User: A lone tryptophan sits in a mostly helical site on a putative pterin-4-alpha-carbinolamine dehydratase from Burkholderiales. What does a nanobody need there?

Target: MEGERAYTDSEIEVQLSELAGWSFRHGAIERTYAFRDYHDTIAFVNALAWMVHSEDHHPDLQVGYNRCAVRWNTHSVGGVSENDFVCAAKSDAVFARALG

Starting nanobody: QVQLQESGGGLVQAGGSLRLSCTTSGLTFKTYVISWFRQAPGEEREFVGAITSVGSITDYADSVKGRFTISRDNAKNTFYLQMNSLKTEDTAVYYCAAVVFSSDSTGPSKTYWGQGTQVTVSS

Predicted starting complex, target first:
């Protein structure tokens, strides 16, 4: 990926200060989305999977009955990159779209 | 408190253009997604497009890609939906909505809706 590098912890903190609901843990940025039921949870997972399929960059997911934790990092740089923050914002957009 | 108000709807001939506005309040220092939805008589509400507060990333429904553009004016706390090459199928009530995310990573998001504005495209 062009321009890709691992962000320092300080850079991550700055980026997260503007990205509510995302936190930095164990080498990744992560957020949990809540849903009404399992059907809506899986619909979000499928929509997210469709969005990331062509990107050759995918998150780690933990899927529950009515929640989905999403984690982004970039293994090729050994940490969190600019692309992970872009993908986090895209994940938020996928969630907002599913409300329609 | 978060509030949204749509404006700019009206009657326009097919092939024409119209710009809708979504004036917002209560979003300062928050993370959110602004979305446009529309609902035609007898149909389910349909996603039109969205813009993220961080990075201004846009997404559009296939039916409007290349014709509709979402933009923002931070000085006016306003988001725009520019609709070009309008078709009779675009006739609907258009709503803006904000999904506002909690600062708690496991906290619930909240969704706020505007009242809607009518767009009618005549042939």
């Amino acid at each position: 990926m062009e321009g890709e590098r691992a962000y320092t912890d300080s850079e991550i903190e700055v980026q997260l200060s503007e990205l509510a609901g995302w936190s930095f843990r164990h080498g990744a940025i992560e957020r949990t989305y809540a849903f009404r039921d399992y059907h809506d949870t899986i619909a979000f997972v499928n929509a997210l999977a469709w969005m990331v399929h062509s990107e050759d960059h995918h998150p780690d997911l933990q899927v529950g009955y009515n929640r989905c934790a999403v984690r982004w990092n970039t293994h090729s740089v050994g940490g969190v990159s600019e692309n992970d923050f872009v993908c986090a914002a895209k994940s938020d957009a996928v969630f907002a779209r599913a409300l329609g | 408190q978060v509030q949204l108000q749509e404006s700019g709807g009206g009657l326009v001939q097919a092939g024409g253009s119209l710009r809708l506005s979504c004036t917002t309040s209560g979003l300062t220092f928050k993370t959110y997604v602004i979305s446009w939805f529309r609902q035609a008589p007898g149909e389910e509400r349909e996603f039109v497009g969205a813009i993220t507060s961080v990075g201004s990333i846009t997404d559009y429904a296939d039916s409007v890609k290349g014709r509709f553009t979402i933009s923002r004016d931070n000085a006016k706390n306003t988001f725009y939906l520019q609709m070009n090459s309008l078709k009779t199928e675009d006739t609907a009530v258009y709503y803006c909505a904000a999904v506002v995310f909690s600062s708690d990573s496991t906290g619930p998001s909240k969704t706020y809706w505007g009242q809607g504005t009518q767009v009618t495209v005549s042939s």

Reply: All structures and outcomes here come from computed models of the complex, not measurements. Numbering is sequential along each chain, with no antibody scheme. Each round mutates the baseline, the best nanobody so far.

User: What does I57V in CDR2 do?

Reply: It is predicted to improve binding and enters the baseline. The starting nanobody has no reliable placement, whereas V57 rests against target A89 and K90. Removing one carbon may help the loop settle against that helix.

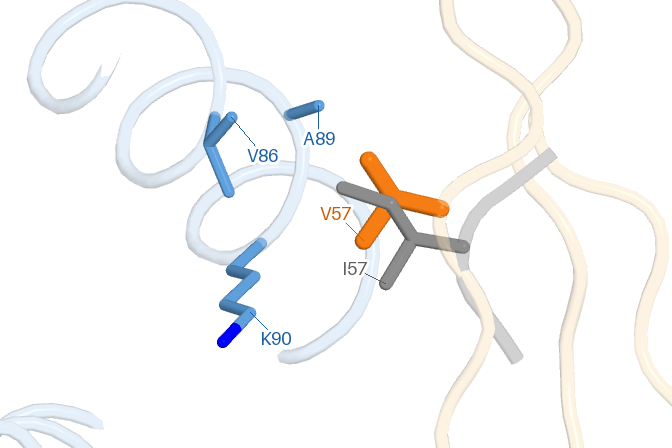
I57V near target V86, A89 and K90, with the old side chain gray, the new one orange and target residues blue. Throughout, dashed lines are the polar contacts of just the one model drawn; the text goes by what most predictions agree on, which may be fewer bonds.

User: And S109F in CDR3?

Reply: Predicted affinity is far lower, so serine stays. S109 only grazes target F95, and with phenylalanine the nanobody's placement becomes uncertain. There may be too little room for a ring.

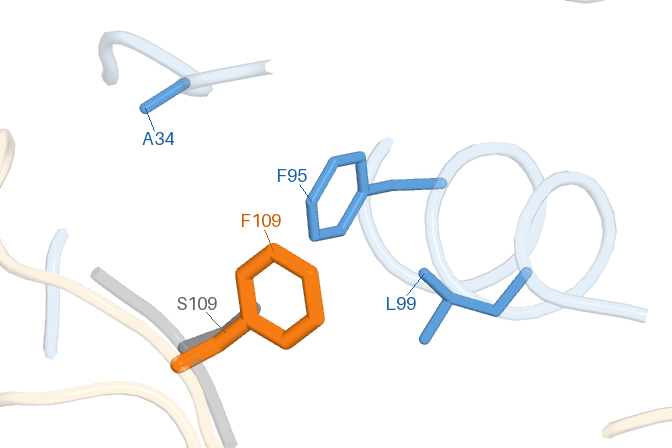
S109F beside target A34, F95 and L99.

User: What about T52F in CDR2?

Reply: It is predicted to destabilize the complex severely and is dropped. T52 lies against target A89, while the mutant has no dependable arrangement. A ring probably cannot fit where threonine approaches the helix.

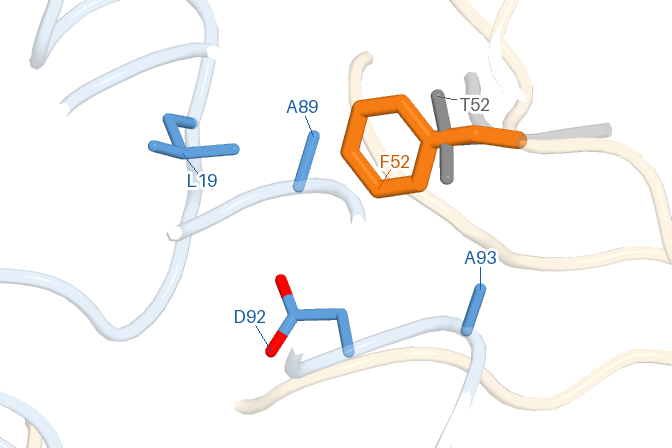
T52F with target L19, A89, D92 and A93.

User: How does S109R fare?

Reply: It is predicted to impair binding, though less than phenylalanine. Serine's light touch on target F95 again gives way to an uncertain placement. Both replacements are large, suggesting that size matters, and S109 remains.

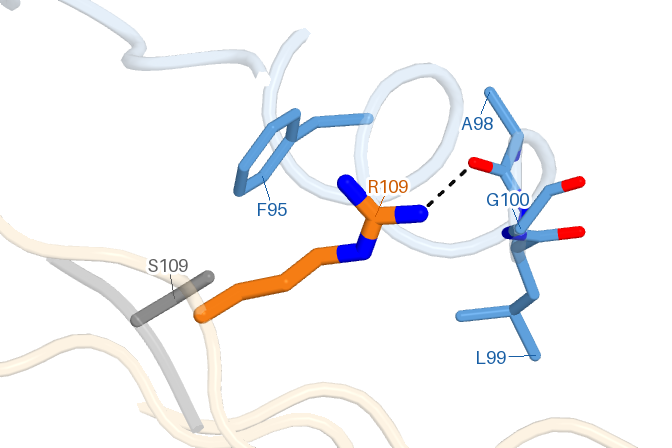
S109R near target F95, A98, L99 and G100.

User: What happens with V54F in CDR2?

Reply: Predicted affinity is far higher, and F54 joins V57 in the baseline. Valine contacts target E18 and L19; phenylalanine keeps both and reaches Q15 and F85. Its broad ring appears to bridge two helices, covering surface that valine cannot reach.

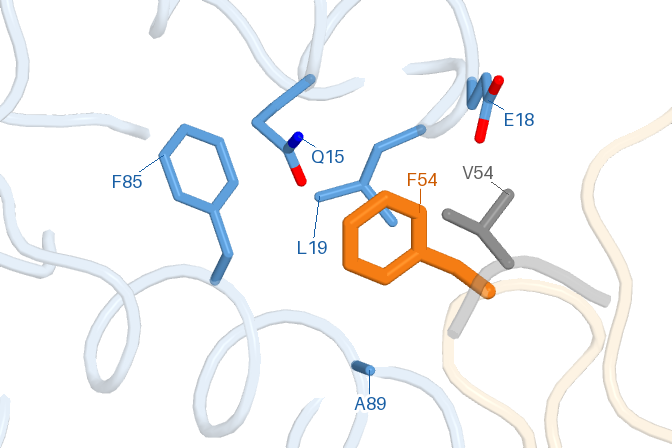
V54F among target Q15, E18, L19, F85 and A89.

User: And S103G in CDR3?

Reply: This mutation is predicted to destabilize the complex and is left out. Either residue only skims target A20 and G21, so contacts do not explain the loss. Glycine might make the loop too flexible.

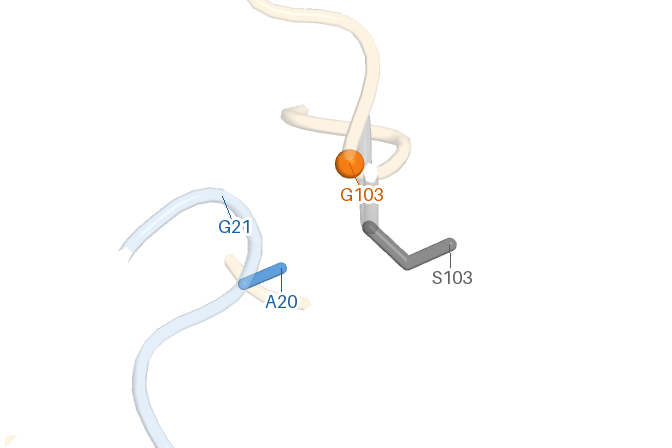
S103G beside target A20 and G21.

User: What does D59Y in CDR2 do?

Reply: It is predicted to stabilize the complex and is carried forward. Aspartate forms a salt bridge with target R97. Tyrosine hydrogen-bonds to that arginine instead and lies against it and target M51, A93 and V94, a wider footprint that plausibly outweighs the lost charge pair.

Elsewhere, binder V57 gains contact with target V86, and binder W113 with target G100. Binder V99 leaves target F95, and binder S105 loses a backbone hydrogen bond with target T32.

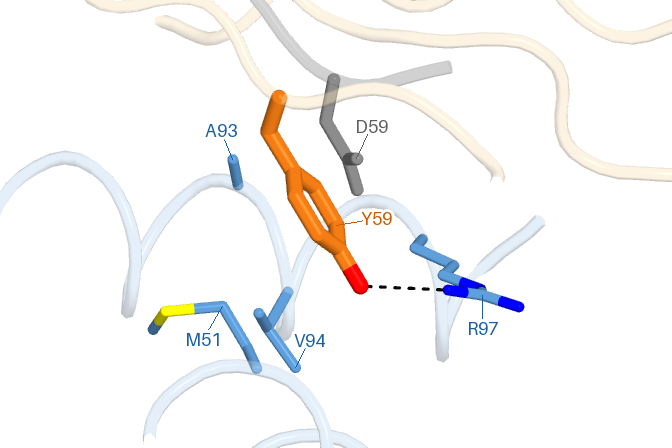
D59Y with target M51, A93, V94 and R97.

User: How about F54H?

Reply: Predicted affinity is lower, so F54 stays. In this baseline, phenylalanine touches target Q15, E18, L19, F85 and A89. Histidine keeps the first three and hydrogen-bonds to Q15 and E18, but loses F85 and A89, while binder Y59 loses target M51. The polar bonds apparently do not repay the lost hydrophobic contact.

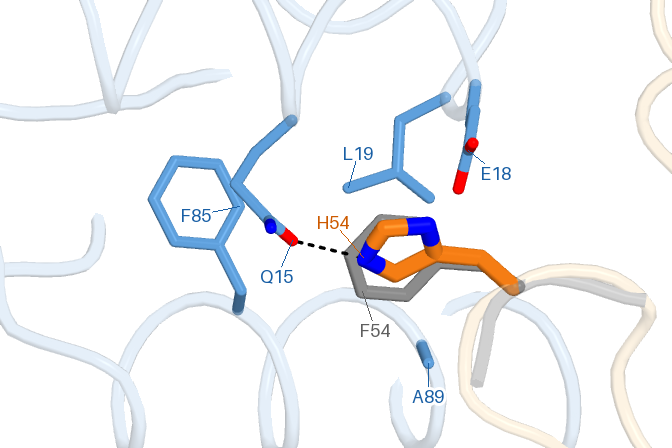
F54H among target Q15, E18, L19, F85 and A89.

User: And S102P in CDR3?

Reply: Predicted binding is essentially unchanged, and the baseline keeps serine. S102 brushes target A20, G21 and R31, and proline brushes only A20. These marginal contacts seem to matter little.

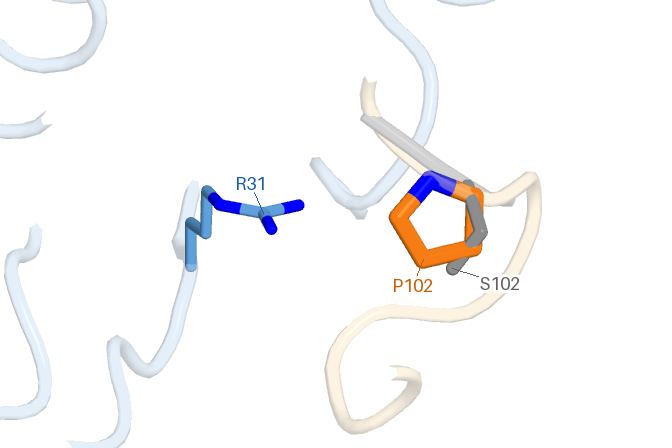
S102P near target R31.

User: What does F54L do?

Reply: It is predicted to impair binding sharply and is discarded. The ring spans target Q15, E18, L19, F85 and A89, whereas leucine yields no trustworthy binding geometry. Hydrophobic character alone seems insufficient here.

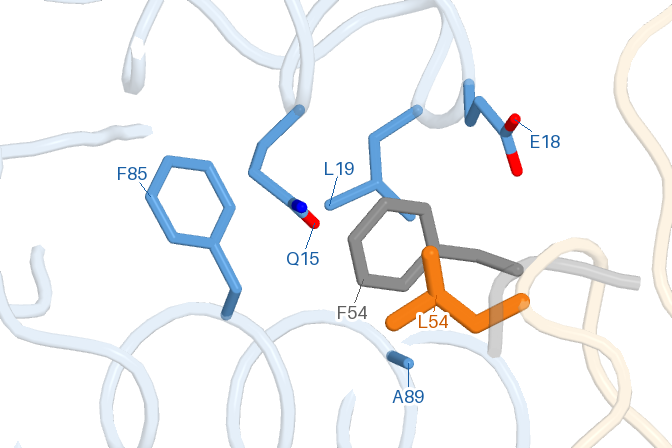
F54L with target Q15, E18, L19, F85 and A89.

User: What about V99W in CDR3?

Reply: Predicted affinity is much lower, so valine remains. V99 nestles against target A96 and L99, but the tryptophan version cannot be placed with confidence. Its double ring probably crowds the end of the helix.

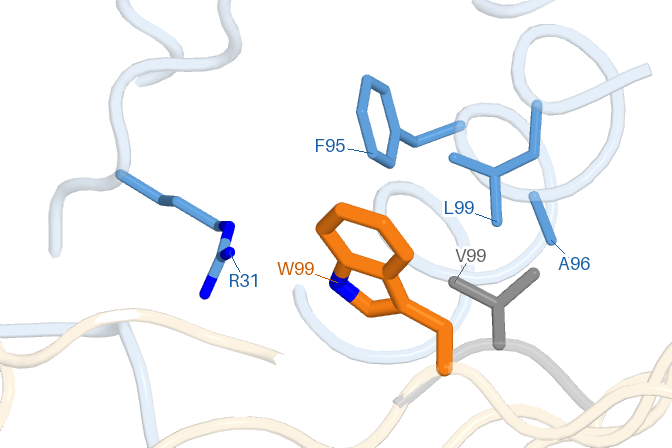
V99W beside target R31, F95, A96 and L99.

User: And S103F?

Reply: It is predicted to destabilize the complex greatly. Serine's faint contact with target A20 and G21 gives way to an unresolved binding mode. Since glycine also fares worse, the retained serine may offer a useful balance of small size and backbone restraint.

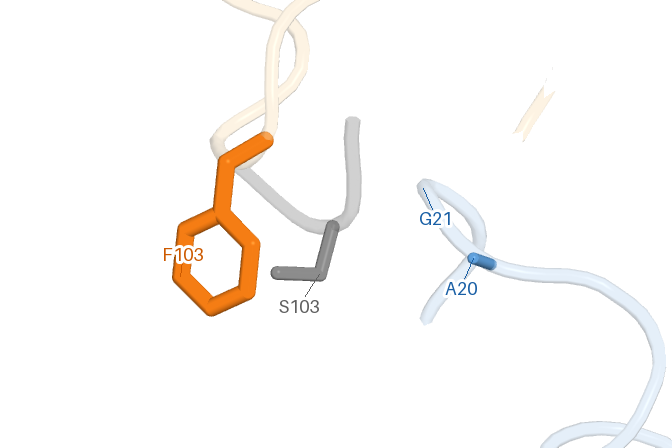
S103F near target A20 and G21.

User: How does G55L in CDR2 fare?

Reply: Predicted affinity is higher, and L55 joins the baseline. Glycine has no consistent target contact, while leucine leans on target F85 and V86. Binder V57 gives up V86, but covering this hydrophobic patch with leucine appears worth the trade.

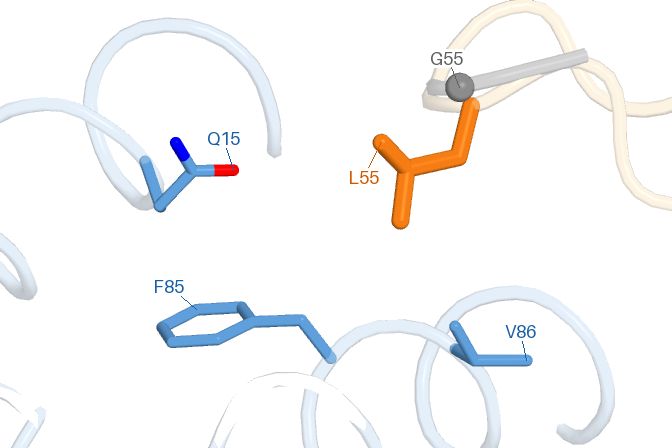
G55L with target Q15, F85 and V86.

User: With L55 present, what does F54L do?

Reply: It is again predicted to impair binding severely, and F54 is kept. Leucine holds target E18 and L19 but loses phenylalanine's contacts with Q15 and F85, leaving the footprint valine had. Valine, histidine and leucine all miss target F85, suggesting that the reach of the larger ring matters.

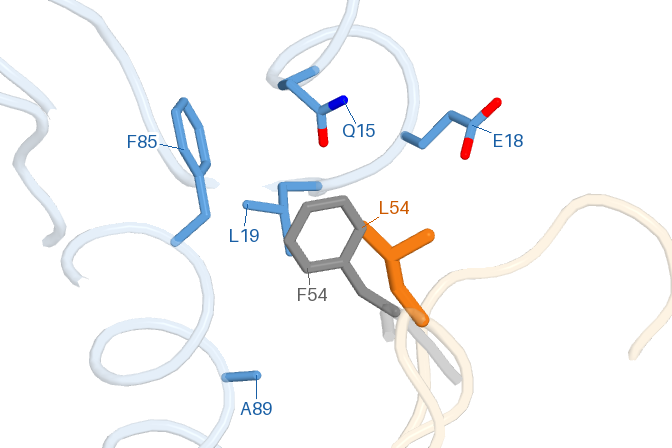
F54L among target Q15, E18, L19, F85 and A89.

User: What about F101Y in CDR3?

Reply: Predicted affinity is far lower, so the mutation is dropped. Phenylalanine sits against target R31, D92 and F95. Tyrosine keeps the latter two and hydrogen-bonds to the D92 backbone, but loses R31. Its hydroxyl may shift the ring or be costly to bury, though the contacts only partly explain so large a loss.

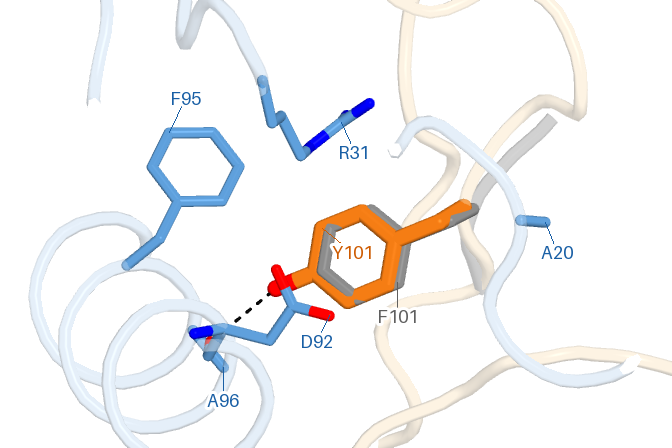
F101Y beside target A20, R31, D92, F95 and A96.

User: And T31Y in CDR1?

Reply: It is predicted to destabilize the complex, so threonine stays. Both residues touch target L19 and A20, but tyrosine trades threonine's hydrogen bonds to the target backbone at E18 and A20 for contact and a hydrogen bond with D92. Binder R45 also gains a hydrogen bond to the backbone of target G100. The original backbone anchoring seems more valuable than these gains.

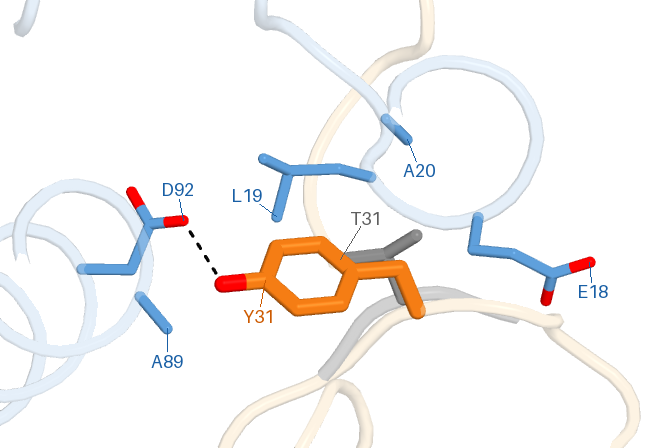
T31Y near target E18, L19, A20, A89 and D92.

User: Which design is best overall?

Reply: The one carrying V54F, G55L, I57V and D59Y. Its predicted affinity is far higher than the starting nanobody's, and its interface is modelled with confidence.

Final nanobody: QVQLQESGGGLVQAGGSLRLSCTTSGLTFKTYVISWFRQAPGEEREFVGAITSFLSVTYYADSVKGRFTISRDNAKNTFYLQMNSLKTEDTAVYYCAAVVFSSDSTGPSKTYWGQGTQVTVSS

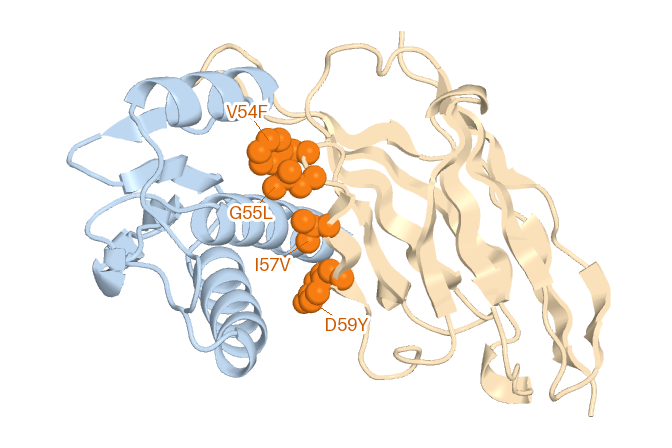
The whole final complex, with the target pale blue, the binder pale orange and side chains that differ from the start as orange spheres.

User: What does this target want from a binder?

Reply: The predictions favor a largely hydrophobic CDR2 fitted to the target's helices. That means phenylalanine at 54 reaching from target L19 to F85, leucine at 55 over F85 and V86, and tyrosine at 59 combining broad contact with a hydrogen bond to R97. Compact binder T52 and V57 suit the surface around target A89.

Outside CDR2, they favor binder T31 bonded to the target backbone, compact V99 against target A96 and L99, and F101 against target R31, D92 and F95. Binder V33, F37, F47 and W113 also contact the target's last helix and terminus, though no round tests them.

The predictions disfavor bulky replacements at binder positions 31, 52, 99, 103 and 109, glycine at 103, and smaller side chains at 54. They also warn against trading a good fit for a new hydrogen bond: H54, Y101 and Y31 each make new ones, yet each lowers predicted affinity.